# Side-chain changes in a minibinder against a DUF7426 family protein

The surface covered on the target, a DUF7426 family protein from Rhodococcus fascians, was formed by several helices and their adjoining loops, with charged residues scattered among hydrophobic ones. A 72-residue minibinder lay against it, mainly through helices 1 and 4. All structures and outcomes here are computed predictions that have not been tested experimentally.

Target sequence: MADFADLDDMNFDLLLPWRGREWLVVEPTAKESERLRMLVFTDEMNGTAEVYEYRKLLGQTWNDLIDAGIGWSQLMHFSRAAMIWFTTTPEAAQHYWHLGKLVTLVDLDMLDTLVEKVSA

Starting binder: NNLDDELFLFKAYVLQVYLGKERLERIIREYQEAEDPEEVIRKYKKELKREYGPMSDPMNRFLRRLLRRLRA

This is the structural model for those sequences.
Amino acid sequence: MADFADLDDMNFDLLLPWRGREWLVVEPTAKESERLRMLVFTDEMNGTAEVYEYRKLLGQTWNDLIDAGIGWSQLMHFSRAAMIWFTTTPEAAQHYWHLGKLVTLVDLDMLDTLVEKVSA
Amino acid sequence: NNLDDELFLFKAYVLQVYLGKERLERIIREYQEAEDPEEVIRKYKKELKREYGPMSDPMNRFLRRLLRRLRA
């Protein structure tokens, strides 16, 4: 007979490093993650809405990072990595984390033109 | 504008995660070389609907915007 540990005993929260410590992002519900997945490509996901969604996702950690002096670009990178982690894949989130402050399309050989058009 | 540009690139990155680098590059090439670029979009709209269901609708709208920006 198979013996399965209670799933609630497993921890799927995300810990991200900044300034030598780890910062907690609590796993959203499956319903919330699905909502975010559906939202990411929409026109309603704009600059203002984006920030609102990250504040919701990070919860108290959003305020704690701000109180600790995180820069705006760092906060956006942190938030976007967390969003990818819970809506897409952990592997993509780790890759995104290493790309730095800008999402670059350097991994797409044909996208030099896109970077020029967007970055001016 | 800087935040909007970063968001556009972020969405493009997420699109690459879903489609894979090689597939996205192929779609871009097909669109750029097509005599009727809108036919390419219609082709991939059908493919992505089968693969991603309801998410494919906003995904295809963003893909179309990306393709047009790259061609322009």

Each mutant was made from the best binder so far, called the reference, and compared with it.

## Helices 1 and 2

Mutating E to S at position 6 and K to F at position 11 gave a far inferior score. S6 made a hydrogen bond to target R80 in place of a salt bridge. F11 packed against target V40, F41 and M45, but its ring could not replace lysine's hydrogen bonds to the target backbone at T42 and M45. Either loss may have mattered.

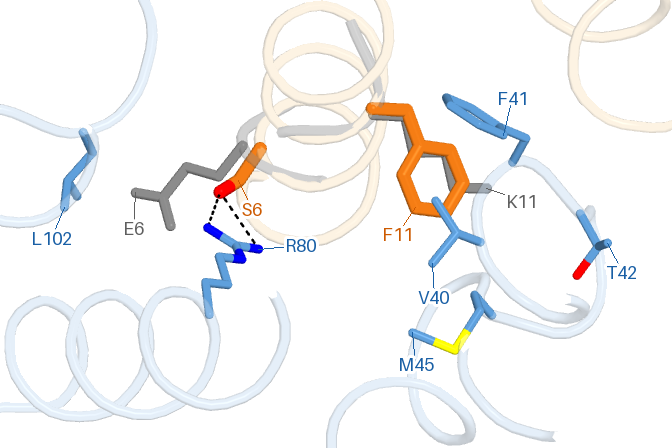
K to F at position 11 and E to S at position 6, with old side chains gray, new ones orange, and target residues including F41, M45 and R80 blue. Each close-up shows one of several predicted models, with close polar atoms joined by dashes; the discussion ignores those that don't recur across predictions.

The mutant with L to T at position 9 and K to E at position 21 was inferior by the score. The smaller, more polar T9 exchanged target L105 and L114 for V103. E21 lost the hydrogen bond to the backbone of target D107, whose acidic side chain may have repelled it.

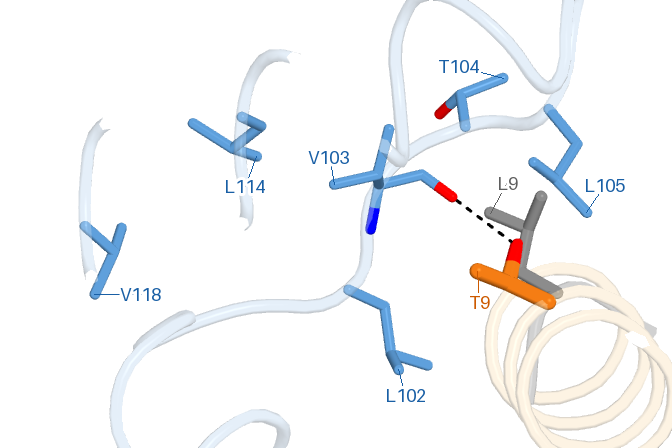
L to T at position 9, with target V103, L105 and L114.

## Helix 4 and target F41

M to L at position 55 was superior by the score and became the reference. Leucine kept the contacts with target R37 and M38 and also reached F41, suggesting that its branched tip fitted better beside the aromatic ring.

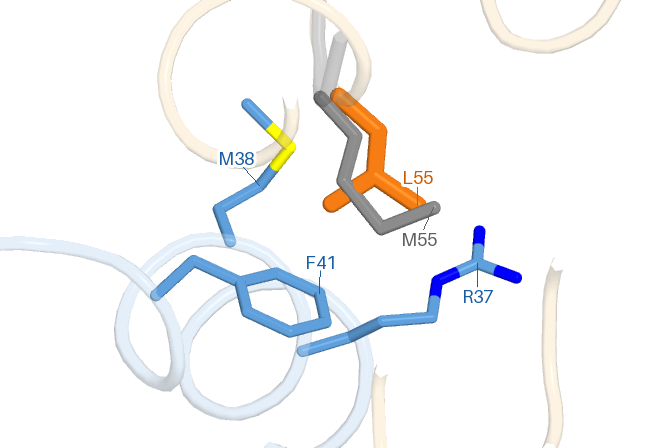
M to L at position 55, with target R37, M38 and F41.

Combining P to S at position 58 with M to E at position 59 proved far inferior, and the binder could not be placed reliably. Both original residues had rested on target F41, which probably made a poor partner for polar or charged replacements.

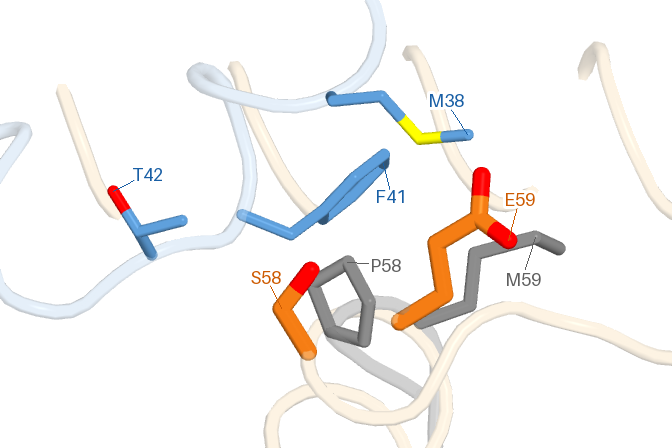
P to S at position 58 and M to E at position 59, with target M38, F41 and T42.

## Hydrophobic patches and their polar borders

L to I at position 9 with R to M at position 65 scored as inferior. I9 retained target L114 and V115 and added L102, whereas neutral M65 gave up the salt bridge to target D43. The lost charge pair was a plausible cause, though it was not tested alone.

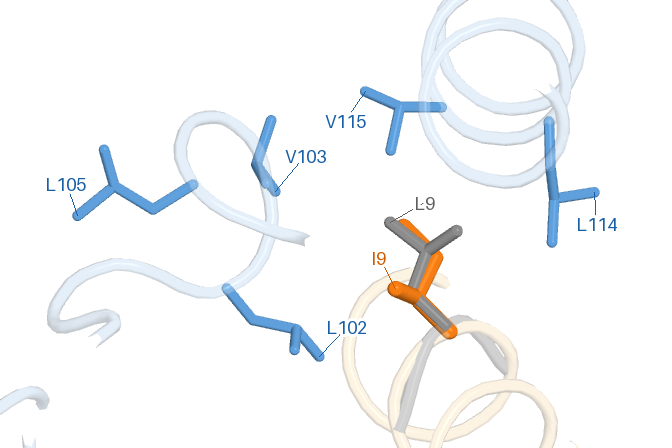
L to I at position 9, with target L102, L114 and V115.

F to I at position 8 and L to F at position 66 together produced an inferior mutant. Position 8 lost its hold on target L114, as did binder R69. The larger F66 touched both L111 and L114 of the target, apparently without compensating.

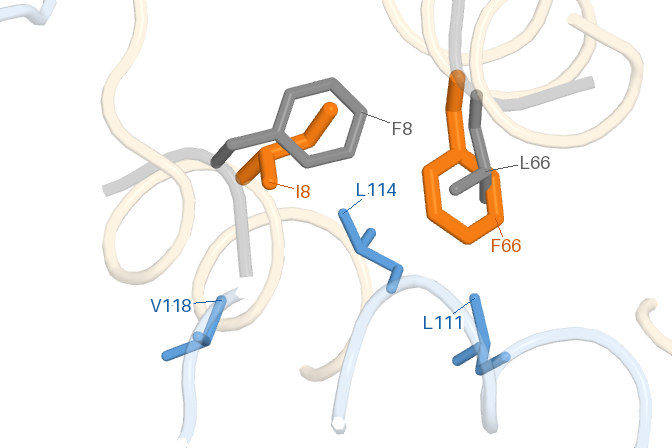
L to F at position 66 and F to I at position 8, with target L111, L114 and V118.

K to R at position 21 with F to Y at position 62 left the score essentially unchanged, and the reference was retained. Both replacements preserved the main interaction: R21 still hydrogen-bonded to the backbone of target D107, and Y62 still presented a ring to target F41.

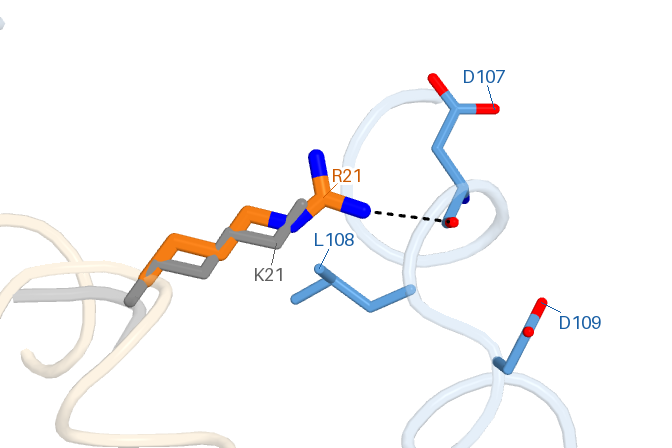
K to R at position 21, with target D107, L108 and D109.

With F to D at position 10 and L to N at position 66, the design was far inferior and had no dependable placement. F10 had packed against target R80, I84 and Y96, and L66 against target L111. Short polar side chains were presumably ill suited to these largely nonpolar contacts.

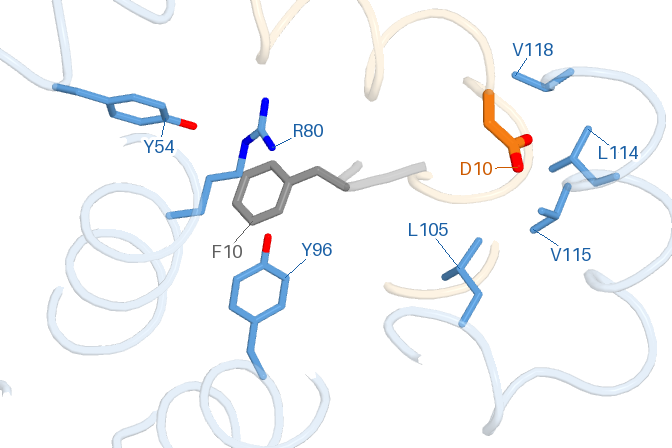
F to D at position 10, laid onto the reference's pose, with target Y54, R80 and Y96.

## Around the target loop from F41 to N46

L to V at position 7 together with R to K at position 65 was superior by the score, and both were carried forward. V7 kept target N46 and E50 but released M45, while K65 preserved the salt bridge to target D43. Binder K11 gained contact with target F41, perhaps because the smaller valine let helix 1 settle differently.

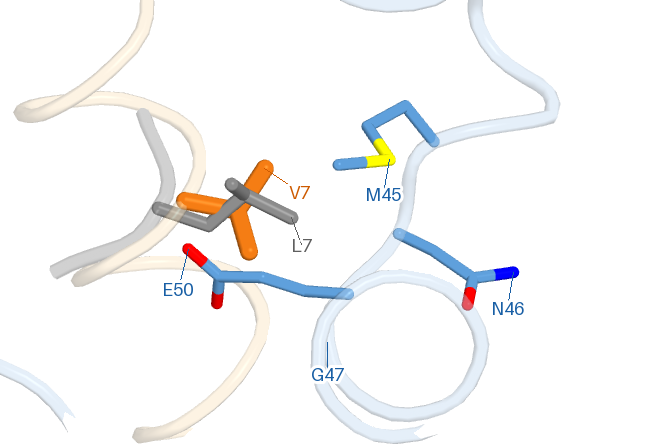
L to V at position 7, with target M45, N46 and E50.

K to W at position 11 plus I to M at position 28 gave a far inferior mutant whose position on the target was uncertain. I28 had touched target M110, and K11 had hydrogen-bonded to the target backbone at T42 and M45. Like phenylalanine earlier, bulky tryptophan probably could not stand in for the slender lysine.

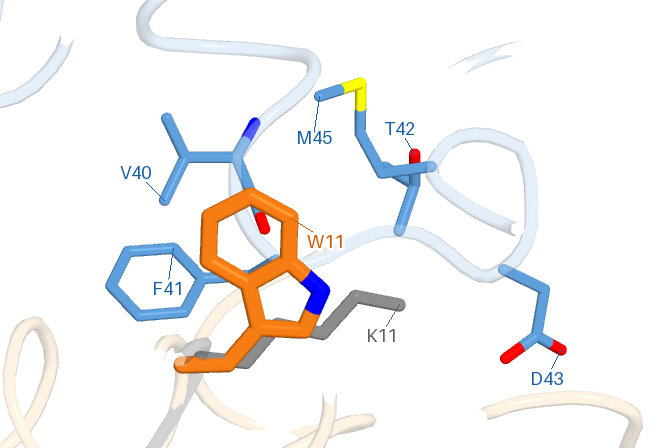
K to W at position 11, with target F41, T42 and M45.

The pairing of P to A at position 58 and F to M at position 62 was far inferior by the score. Both new side chains still touched target F41, although binder D4 lost its hydrogen bond to the backbone of target G47. The contacts did not readily explain so large a drop; the shapes of the two original rings may have mattered.

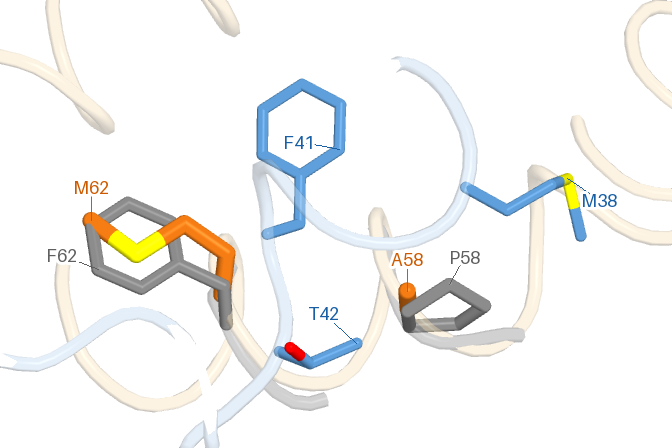
P to A at position 58 and F to M at position 62, with target M38, F41 and T42.

Changing I to L at position 27 and L to V at position 55 yielded an inferior score. Position 27 made no lasting target contact in either form. The shorter V55 kept target R37 and M38 but lost F41, supporting the inference that leucine's reach was useful.

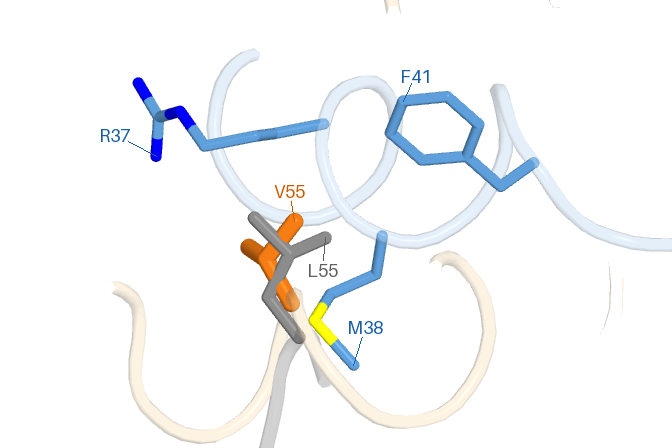
L to V at position 55, with target R37, M38 and F41.

## Along helix 1

A to E at position 12 with L to A at position 24 was far inferior, and no reliable complex emerged. A12 had only grazed target L114, while L24 had packed against target L108. A charge beside a hydrophobic patch, the loss of leucine's bulk, or both could have been responsible.

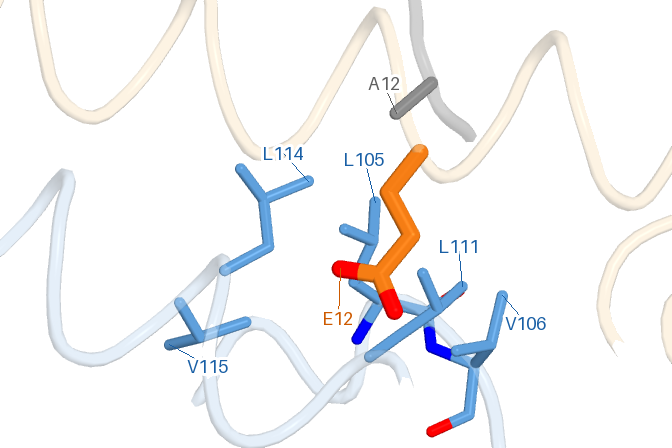
A to E at position 12, laid onto the reference's pose, with target L105, L111 and L114.

The mutant carrying L to P at position 3 and R to K at position 23 was superior and became the reference. P3 lay against target G47 as leucine had, and position 23 still lacked a consistent target partner, so the contacts did not explain the gain. Proline often suits the first turn of a helix, which may have helped.

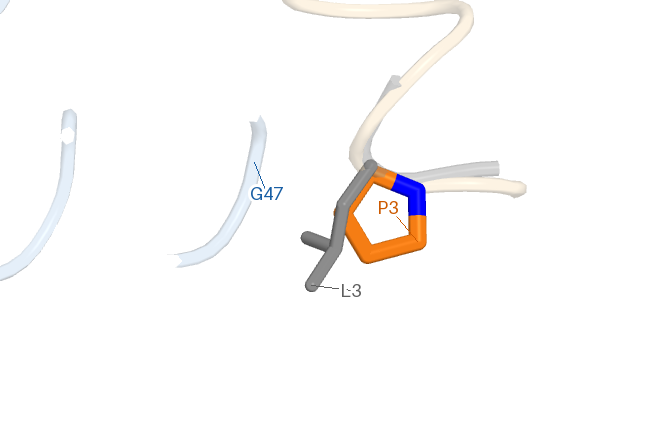
L to P at position 3, with target G47.

V to L at position 7, a reversion, was inferior by the score. Leucine regained target M45, but binder P3 and D4 lost target G47, and binder K11 lost target V40. This single mutation isolated the preference for valine and suggested that extra bulk displaced neighbouring contacts.

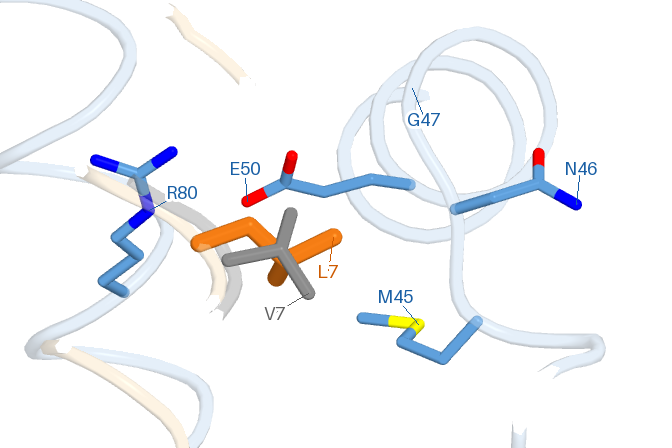
V to L at position 7, with target M45, N46, G47 and E50.

Y to L at position 18 and K to A at position 65 made the design inferior to the reference. L18 kept target F41 but no longer reached T88, and binder L55 lost its contact with target F41. Alanine also removed the salt bridge to target D43, as methionine had earlier. These losses could not be weighed separately.

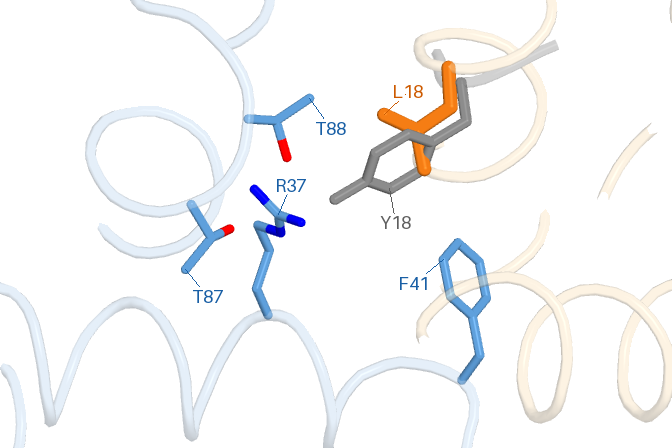
Y to L at position 18, with target F41 and T88.

## The whole interface

The best design carried L to P at position 3, L to V at position 7, R to K at position 23, M to L at position 55 and R to K at position 65. It was far superior to the start by the score, and its interface was predicted with confidence.

Final binder: NNPDDEVFLFKAYVLQVYLGKEKLERIIREYQEAEDPEEVIRKYKKELKREYGPLSDPMNRFLRKLLRRLRA

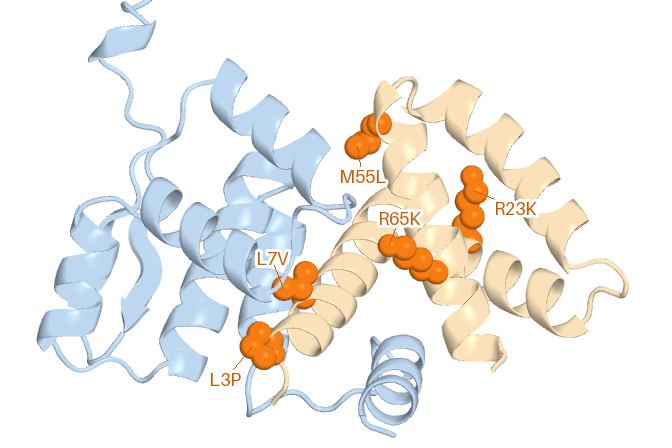
The final complex, with the target pale blue, the binder pale orange and side chains that differ from the start as orange spheres.

The predictions favored a binder that surrounded target F41 with nonpolar surfaces, supplied by V14, L15, Y18, L55, P58, M59 and F62. Binder F10 and Y13 covered the area around target I84, while binder L9, L66 and L70 covered target L114. Single mutations gave the clearest preferences: leucine over methionine at position 55, and valine over leucine at position 7.

Paired mutations suggested, less firmly, keeping binder K11 for hydrogen bonds to the target's loop backbone, E6 opposite target R80, and positive side chains at positions 21 and 65 facing target D107 and D43. Proline suited position 3. The predictions disfavored mutants with an aromatic residue at position 11, a neutral one at 65, an acidic one at 12 or 21, or polar replacements at the packing positions 9, 10, 58, 59 and 66.